Interviewer: A phenylalanine sits amid the binding site of this transmembrane protein from Pseudomonadota, facing a helical minibinder.

The target is: MTQPASIPSLKPTLPAETPAEVLDFWLGDGLALGWPTHNLNERWFLGGAALDQQIKARFGPSVELAVQGGLQDWEAPLHSRLALVILLDQFTRNVFRGSARAFDGDARAQQLVLRTLALQEDRQLPWVGRVFMYMPLMHAEDAALQETCVACFSRLVADAPDALKPKLQGNLDFARQHQDIIQRFGRFPYRNAALGRSDSPGEAEFLRSGPRFGQ

The starting binder is: MSKINVKRLENHLNSILRKIKKEMGDHPELIRRFERLKRKMLRAARRSDYDGIREAYRQIAELFEEFKGSHGNFFDALDMKLKFFLKSIMDF

Predicted starting complex, target first:
């Protein structure tokens, strides 16, 4: 019973974390069908500690590599680039909730989005893929990127099938809410505590009654 | 945990209920079940029970899916309004 030194590690074999696994987890059958057949809104927007722990356990190492500049081989193929954007923009907020590190992926995600737009490769993505490709722009503390974000979601609403327009209008309205905050303050006041930034008096007022978006 | 603004949530849920009554007024079972889920969500909100709010939302989404039929765009719009509202008022 006592052979601990000769027993191999009891840690599970590291799972292969592929772009396909990221996309399957986050988008379900939506990449194949254009929109997932199951309602994923709770996962996408309402989160919770259980989801955070699930993402951290499964994708935490990939998120760490991504924010440190790794996973360069995911950048060129369009679907793997989308998976990398999701790691940088979405999963960082689950893995690093409450920490400044939640925002460490934002600059890289935004640059990948801008490259995708410059090449018009977003048009090769299904509708749900475009939502998450554009999402990093909504998180930018930058007025020009916010304007680009609203333009992207406006075009998405205009181009999508009628059956999807109500869902995509919701995303556009959300983008406009973020743009309004950046137009007003130049930054997201609800990030101030995590980033060690002092509130202005106008931001302090906003924080008492305004939206926080899970931050 | 921050306290949830229960009055804002109640007003939002009542707005959704009014839209359901206008569009689906001949479906009393839908109206009764939504009213029950509204009360469930408000009870959870008064306790700052975020998991209870998520569960009530999940049940509302299932209710909307059950009655969607030819009213898919109507219920999709309500689902989006509710989830973005919840995201805007909740600390996760």
């Amino acid at each position: 019973m006592t052979q601990p030194a000769s027993i191999p590690s009891l840690k599970p074999t590291l799972p292969a974390e592929t772009p396909a696994e990221v996309l399957d987890f986050w988008l379900g059958d939506g990449l194949a069908l254009g929109w997932p057949t199951h309602n994923l809104n709770e996962r996408w927007f309402l989160g919770g500690a259980a989801l955070d722990q699930q993402i951290k356990a499964r994708f935490g190492p990939s998120v760490e590599l991504a924010v440190q500049g790794g996973l360069q081989d995911w950048e060129a193929p369009l679907h793997s680039r989308l998976a990398l954007v999701i790691l940088l923009d979405q999963f960082t907020r689950n893995v690093f909730r409450g920490s400044a590190r939640a925002f460490d992926g934002d600059a890289r995600a935004q640059q990948l989005v801008l490259r995708t737009l410059a090449l018009q490769e977003d048009r090769q993505l299904p509708w749900v893929g475009r939502v998450f490709m554009y999402m990093p722009l909504m998180h930018a503390e930058d007025a020009a990127l916010q304007e680009t974000c609203v333009a992207c979601f406006s075009r998405l609403v205009a181009d999508a099938p009628d059956a999807l327009k109500p869902k995509l209008q919701g995303n556009l309205d959300f983008a406009r809410q973020h743009q309004d905050i950046i137009q007003r303050f130049g930054r997201f006041p609800y990030r101030n505590a995590a980033l060690g930034r002092s509130d202005s008096p106008g931001e302090a007022e906003f924080l008492r009654s305004g939206p926080r978006f899970g931050q | 945990m921050s306290k949830i603004n229960v009055k804002r949530l109640e007003n939002h849920l009542n707005s959704i209920l009014r839209k359901i009554k206008k569009e689906m007024g001949d479906h009393p079972e839908l109206i009764r079940r939504f009213e029950r889920l509204k009360r469930k969500m408000l009870r959870a909100a008064r306790r700052s029970d975020y998991d209870g709010i998520r569960e009530a939302y999940r049940q509302i989404a299932e209710l909307f899916e059950e009655f969607k039929g030819s009213h898919g765009n109507f219920f999709d719009a309500l689902d989006m309004k509710l989830k973005f509202f919840l995201k805007s008022i909740m600390d996760f």

What surrounds that ring?

Designer: It is the target's Phe45, with Leu46 beside it and Phe174 nearby. The residues we mutate are the binder's, and their contacts are the target's. All structures and binding effects here are computed, with none tested experimentally.

Interviewer: What about Ala61 to Val, in helix 3, where alanine grazes Asn39?

Designer: It is expected to help greatly and becomes the working design. Valine rests against Asn39, though that small contact may not explain the gain.

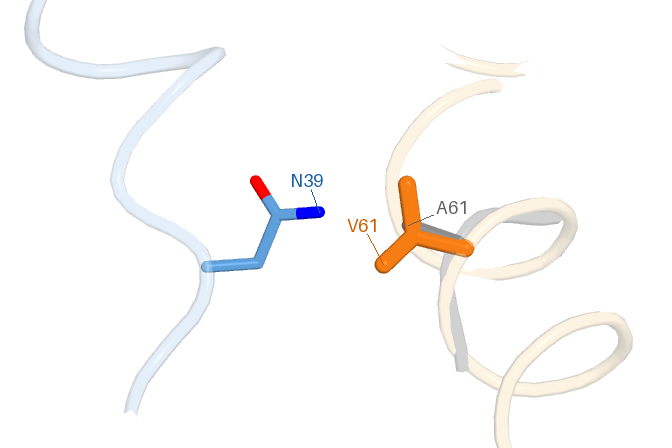
Ala61 to Val near Asn39, with the old side chain gray, the new one orange and target residues blue. These views use one predicted model apiece and draw its polar contacts as dashes; the text counts only contacts that most of the models share.

Interviewer: In helix 4, Lys83 hydrogen-bonds to Asn41 and touches Phe45, while Leu86 meets Leu46. What about Lys83 to Glu with Leu86 to Pro?

Designer: That is a far poorer predicted binder, with no reliable placement on the target. Proline may disrupt the helix, but the charge reversal could also matter.

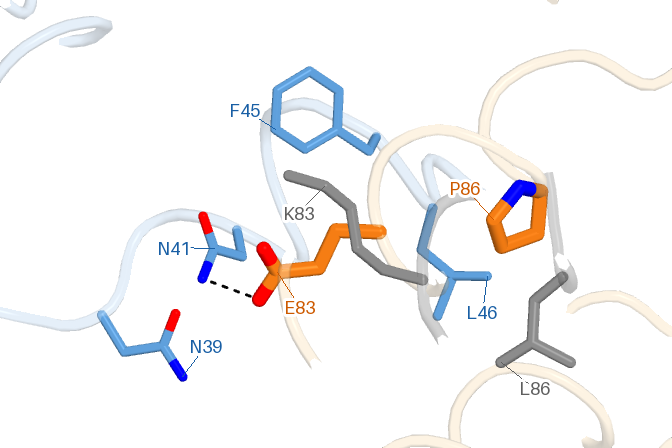
Lys83 to Glu and Leu86 to Pro, with Asn41, Phe45 and Leu46.

Interviewer: Lys87 lies against Phe45 and Phe174. How does Lys87 to Tyr fare?

Designer: It is expected to hurt badly. Tyrosine keeps both neighbors and adds Phe213, so contacts don't explain it. Perhaps these rings prefer a flexible, positively charged partner.

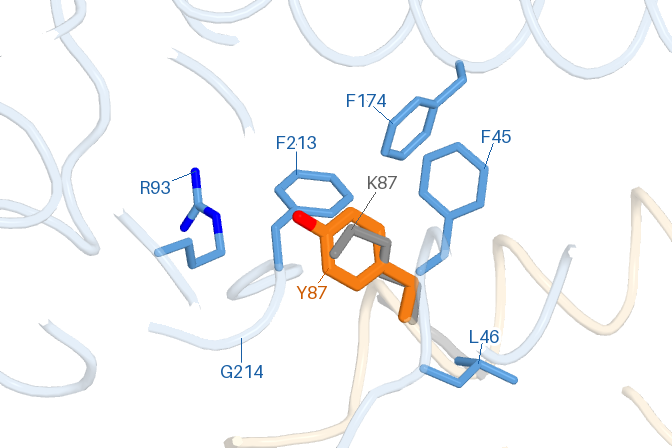
Lys87 to Tyr among Phe45, Phe174 and Phe213.

Interviewer: And Met80 to His, where methionine covers Lys167 and Gly170?

Designer: We expect a much weaker binder. Histidine keeps Lys167 but loses Gly170. Glycine leaves the target's backbone exposed, and a pliable nonpolar chain probably covers it better.

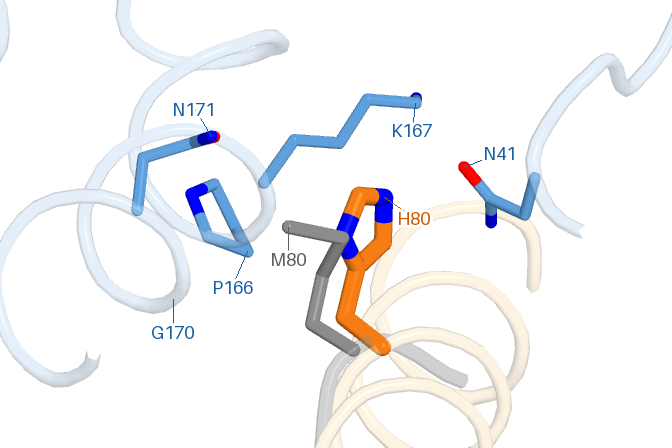
Met80 to His beside Lys167 and Gly170.

Interviewer: Asn73, in helix 4, touches Pro166. What if Asn73 to His accompanies Lys83 to Val, at the Asn41 and Phe45 contact?

Designer: This candidate is a far better predicted binder and becomes the working design. His73 keeps Pro166 and hydrogen-bonds to the Asp162 backbone. Val83 gives up lysine's hydrogen bond but nestles against Asn41, Phe45 and Leu46. Either the new polar anchor or the nonpolar fit could be responsible.

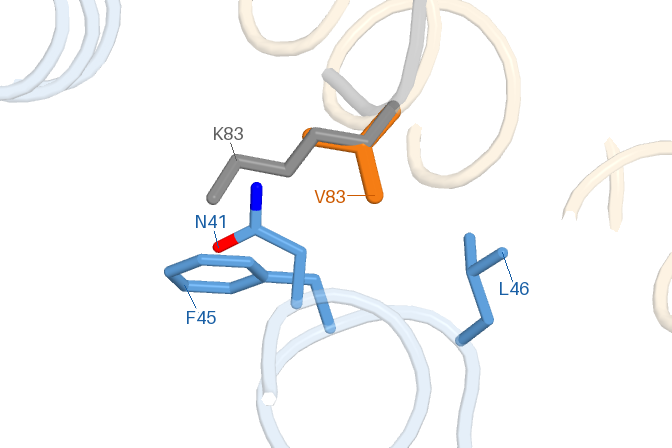
Lys83 to Val with Asn41, Phe45 and Leu46.

Interviewer: Phe84 contacts Phe45, Gly170, Asn171 and Phe174. What about Phe84 to Asn, plus Lys87 to Val beside the same rings?

Designer: Together they are expected to hurt severely. Asn84 hydrogen-bonds to the Gly170 backbone and keeps Phe174, but leaves Phe45 and Asn171. Val87 retains both rings and adds Phe213. Lost nonpolar coverage or the missing lysine could account for it.

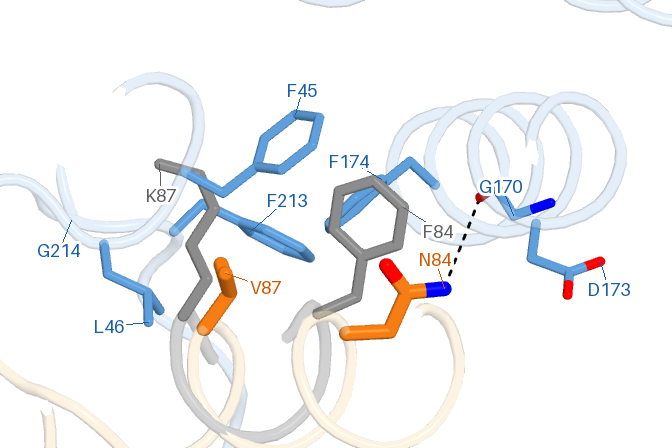
Phe84 to Asn and Lys87 to Val, with Phe45, Gly170 and Phe174.

Interviewer: Asp79 hydrogen-bonds to Asn39 and Asn41, and Met90 brushes Leu46. What do Asp79 to Tyr and Met90 to Gln do?

Designer: They give a poorer predicted binder. Gln90 gains a hydrogen bond to the Leu46 backbone, but Tyr79 only skims the asparagines. Losing aspartate's bonds plausibly outweighs that gain.

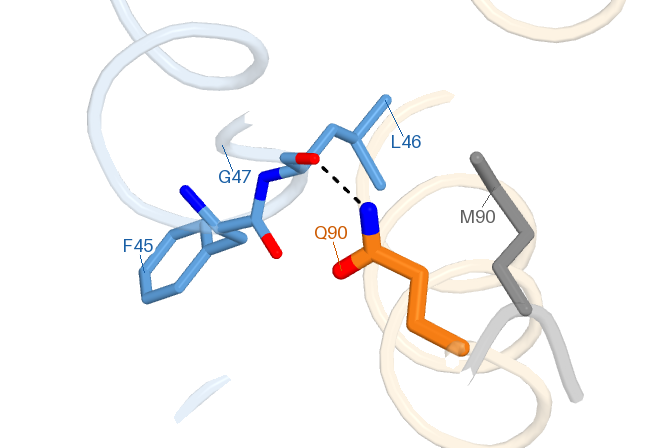
Met90 to Gln near Phe45, Leu46 and Gly47.

Interviewer: The binder's tail ends in Phe92, against Arg212. What about Phe92 to Asn?

Designer: Predicted binding is essentially unchanged, so the working design keeps phenylalanine. Asn92 hydrogen-bonds through its backbone to Arg97 instead, suggesting an adaptable tail.

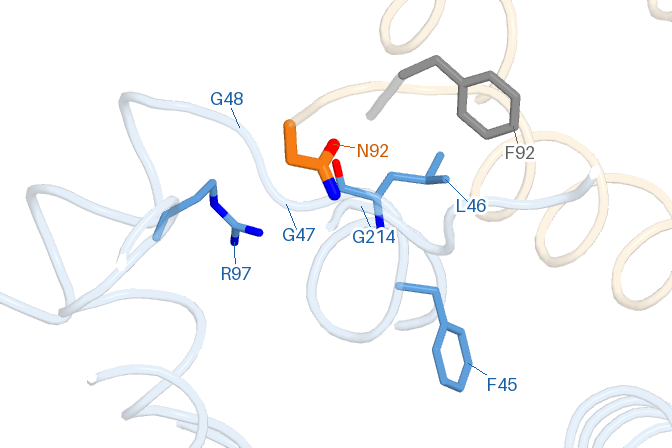
Phe92 to Asn near Leu46 and Arg97, with the old binder overlaid on the new pose.

Interviewer: And Val61 to Ser, where valine meets Asn39?

Designer: We expect little difference, and valine stays. Serine hardly reaches Asn39, so close packing there seems dispensable in this design, leaving valine's earlier benefit unexplained.

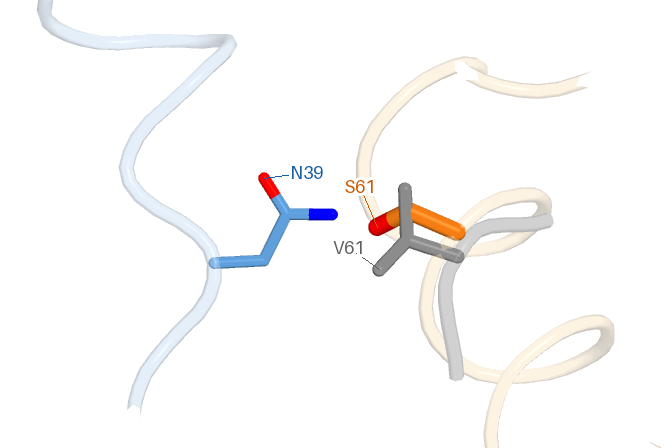
Val61 to Ser beside Asn39.

Interviewer: What about Asp79 to Pro with Phe92 to Leu, changing the partners of the asparagines and Arg212?

Designer: That is expected to be a far weaker binder. Pro79 has no lasting contact, Leu92 moves to Leu46, and the binder's Met80 loses Gly170. Proline probably distorts helix 4 besides removing hydrogen bonds, though its effect isn't isolated.

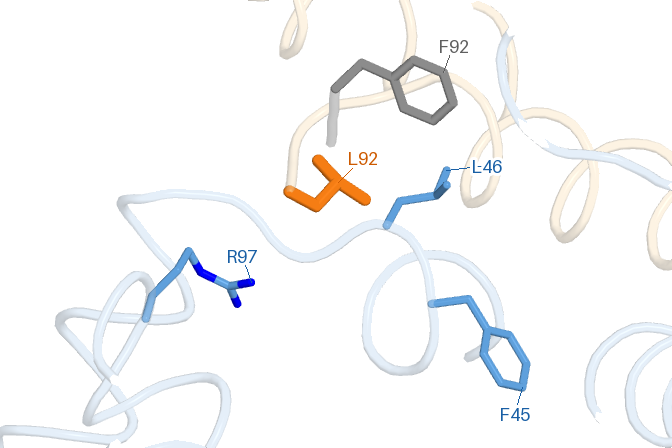
Phe92 to Leu near Phe45, Leu46 and Arg97, with the old binder overlaid on the new pose.

Interviewer: In the tail, Asp91 grazes Phe213 and Gln215. How does Asp91 to Glu fare with Phe92 to Lys, at the Arg212 contact?

Designer: The prediction hardly moves, and neither is kept. Glu91 skims Gly214 and Gln215, while Lys92 finds no stable partner. These positions seem to contribute little.

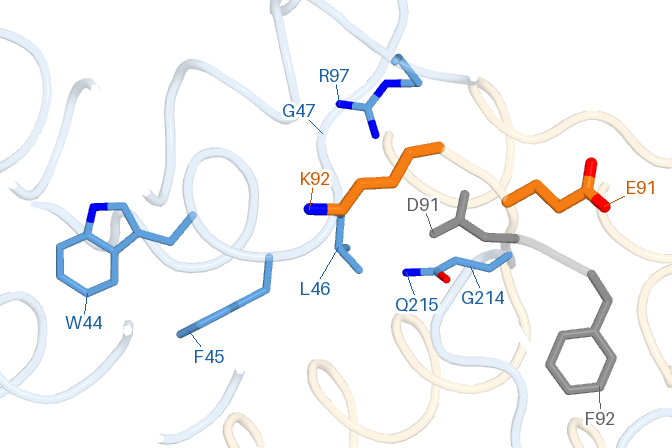
Asp91 to Glu and Phe92 to Lys near Gly214 and Gln215, with the old binder overlaid on the new pose.

Interviewer: Arg58, in helix 3, forms a salt bridge with Glu42, and Asp76, in helix 4, touches Lys167. What about Arg58 to Tyr and Asp76 to Gln?

Designer: The pair is expected to hurt. Tyr58 scarcely reaches Glu42, while Gln76 touches Lys167 and Pro166. Each mutation removes a charge complementary to the target, so either might be costly.

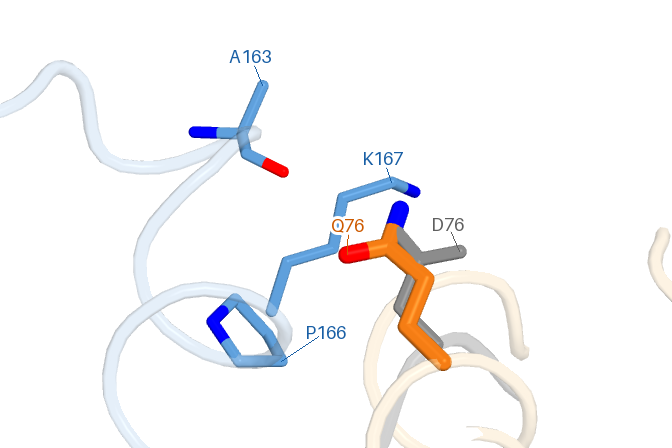
Asp76 to Gln beside Pro166 and Lys167.

Interviewer: And Phe84 to Met, in the patch between Phe45 and Phe174?

Designer: It is a comparable predicted binder, so phenylalanine remains. Methionine loses Gly170 but keeps Phe45, Asn171 and Phe174. Nonpolar bulk apparently suffices without a ring.

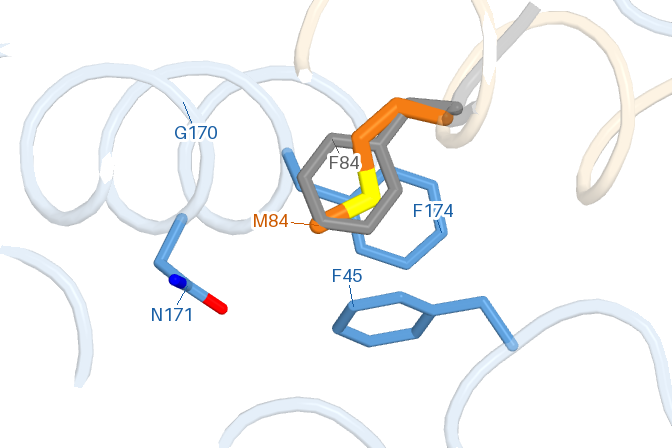
Phe84 to Met among Phe45, Gly170, Asn171 and Phe174.

Interviewer: Suppose Phe84 to Met comes with Met80 to Asn, over Lys167 and Gly170?

Designer: We expect a weaker binder. Met84 covers phenylalanine's former contacts, while Asn80 hydrogen-bonds to the Lys167 backbone but leaves Gly170. Since Met84 alone is tolerated, Asn80 is the likely cause, echoing histidine there.

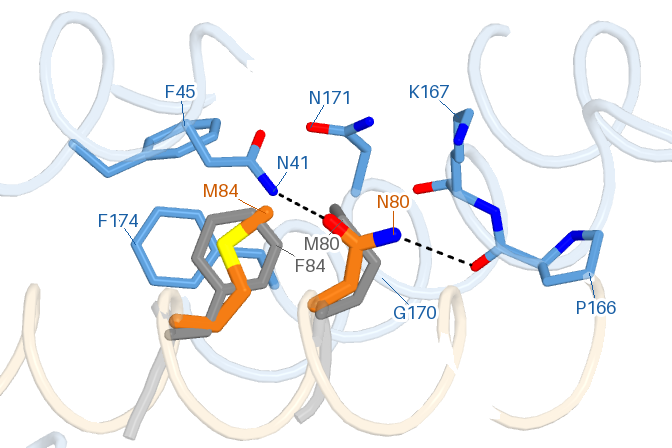
Met80 to Asn and Phe84 to Met, with Phe45, Lys167, Gly170 and Phe174.

Interviewer: Ser88, late in helix 4, touches Phe213. What about Ser88 to Leu?

Designer: It is expected neither to help nor to hurt, and serine stays. Leucine keeps Phe213 and adds Pro211, but extra contact with this loop seems to offer little.

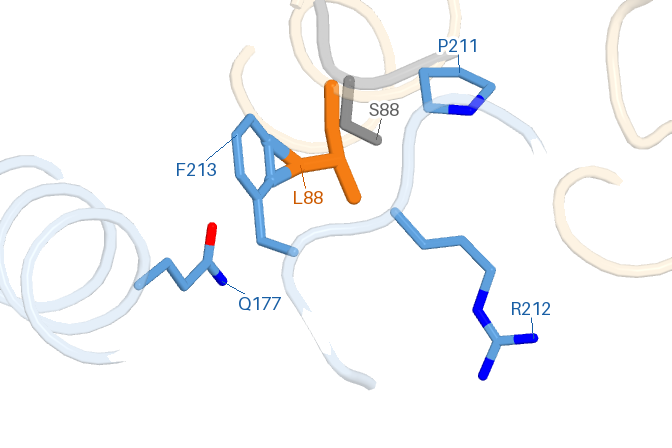
Ser88 to Leu beside Pro211 and Phe213.

Interviewer: Which candidate is best overall?

Designer: The one carrying Ala61 to Val, Asn73 to His and Lys83 to Val. It is a far better predicted binder than the start, with a confidently modeled interface.

Its sequence is: MSKINVKRLENHLNSILRKIKKEMGDHPELIRRFERLKRKMLRAARRSDYDGIREAYRQIVELFEEFKGSHGHFFDALDMKLVFFLKSIMDF

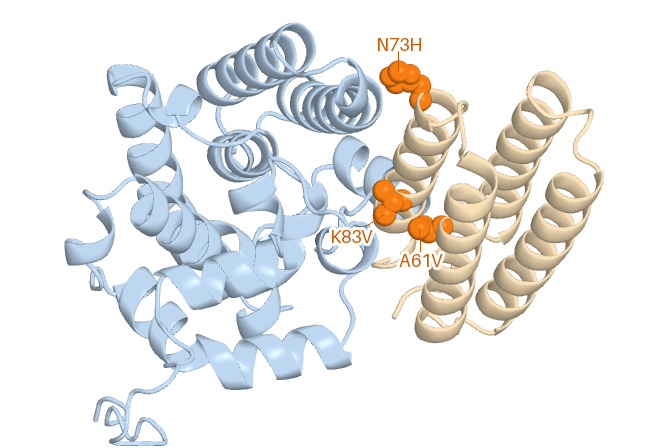
The final complex, with the target pale blue, the binder pale orange and mutated side chains as orange spheres.

Interviewer: What does this target want from a binder?

Designer: The predictions favor an intact helix 4 with a nonpolar face: Met80 over Gly170, phenylalanine or methionine at 84 against Phe45 and Phe174, and Leu86 on Leu46, with Lys87 alongside the rings. His73 and Val83 are favored as a pair, and valine or serine serves at 61.

Around that face, they favor keeping Asp79 by the target's asparagines, Arg58 opposite Glu42 and Asp76 near Lys167, though that evidence comes from paired mutations. Positions 88, 91 and 92 look permissive. The changes to avoid appear to be proline within helix 4, tyrosine at 87, and trading nonpolar coverage at 80, and possibly 84, for a polar side chain.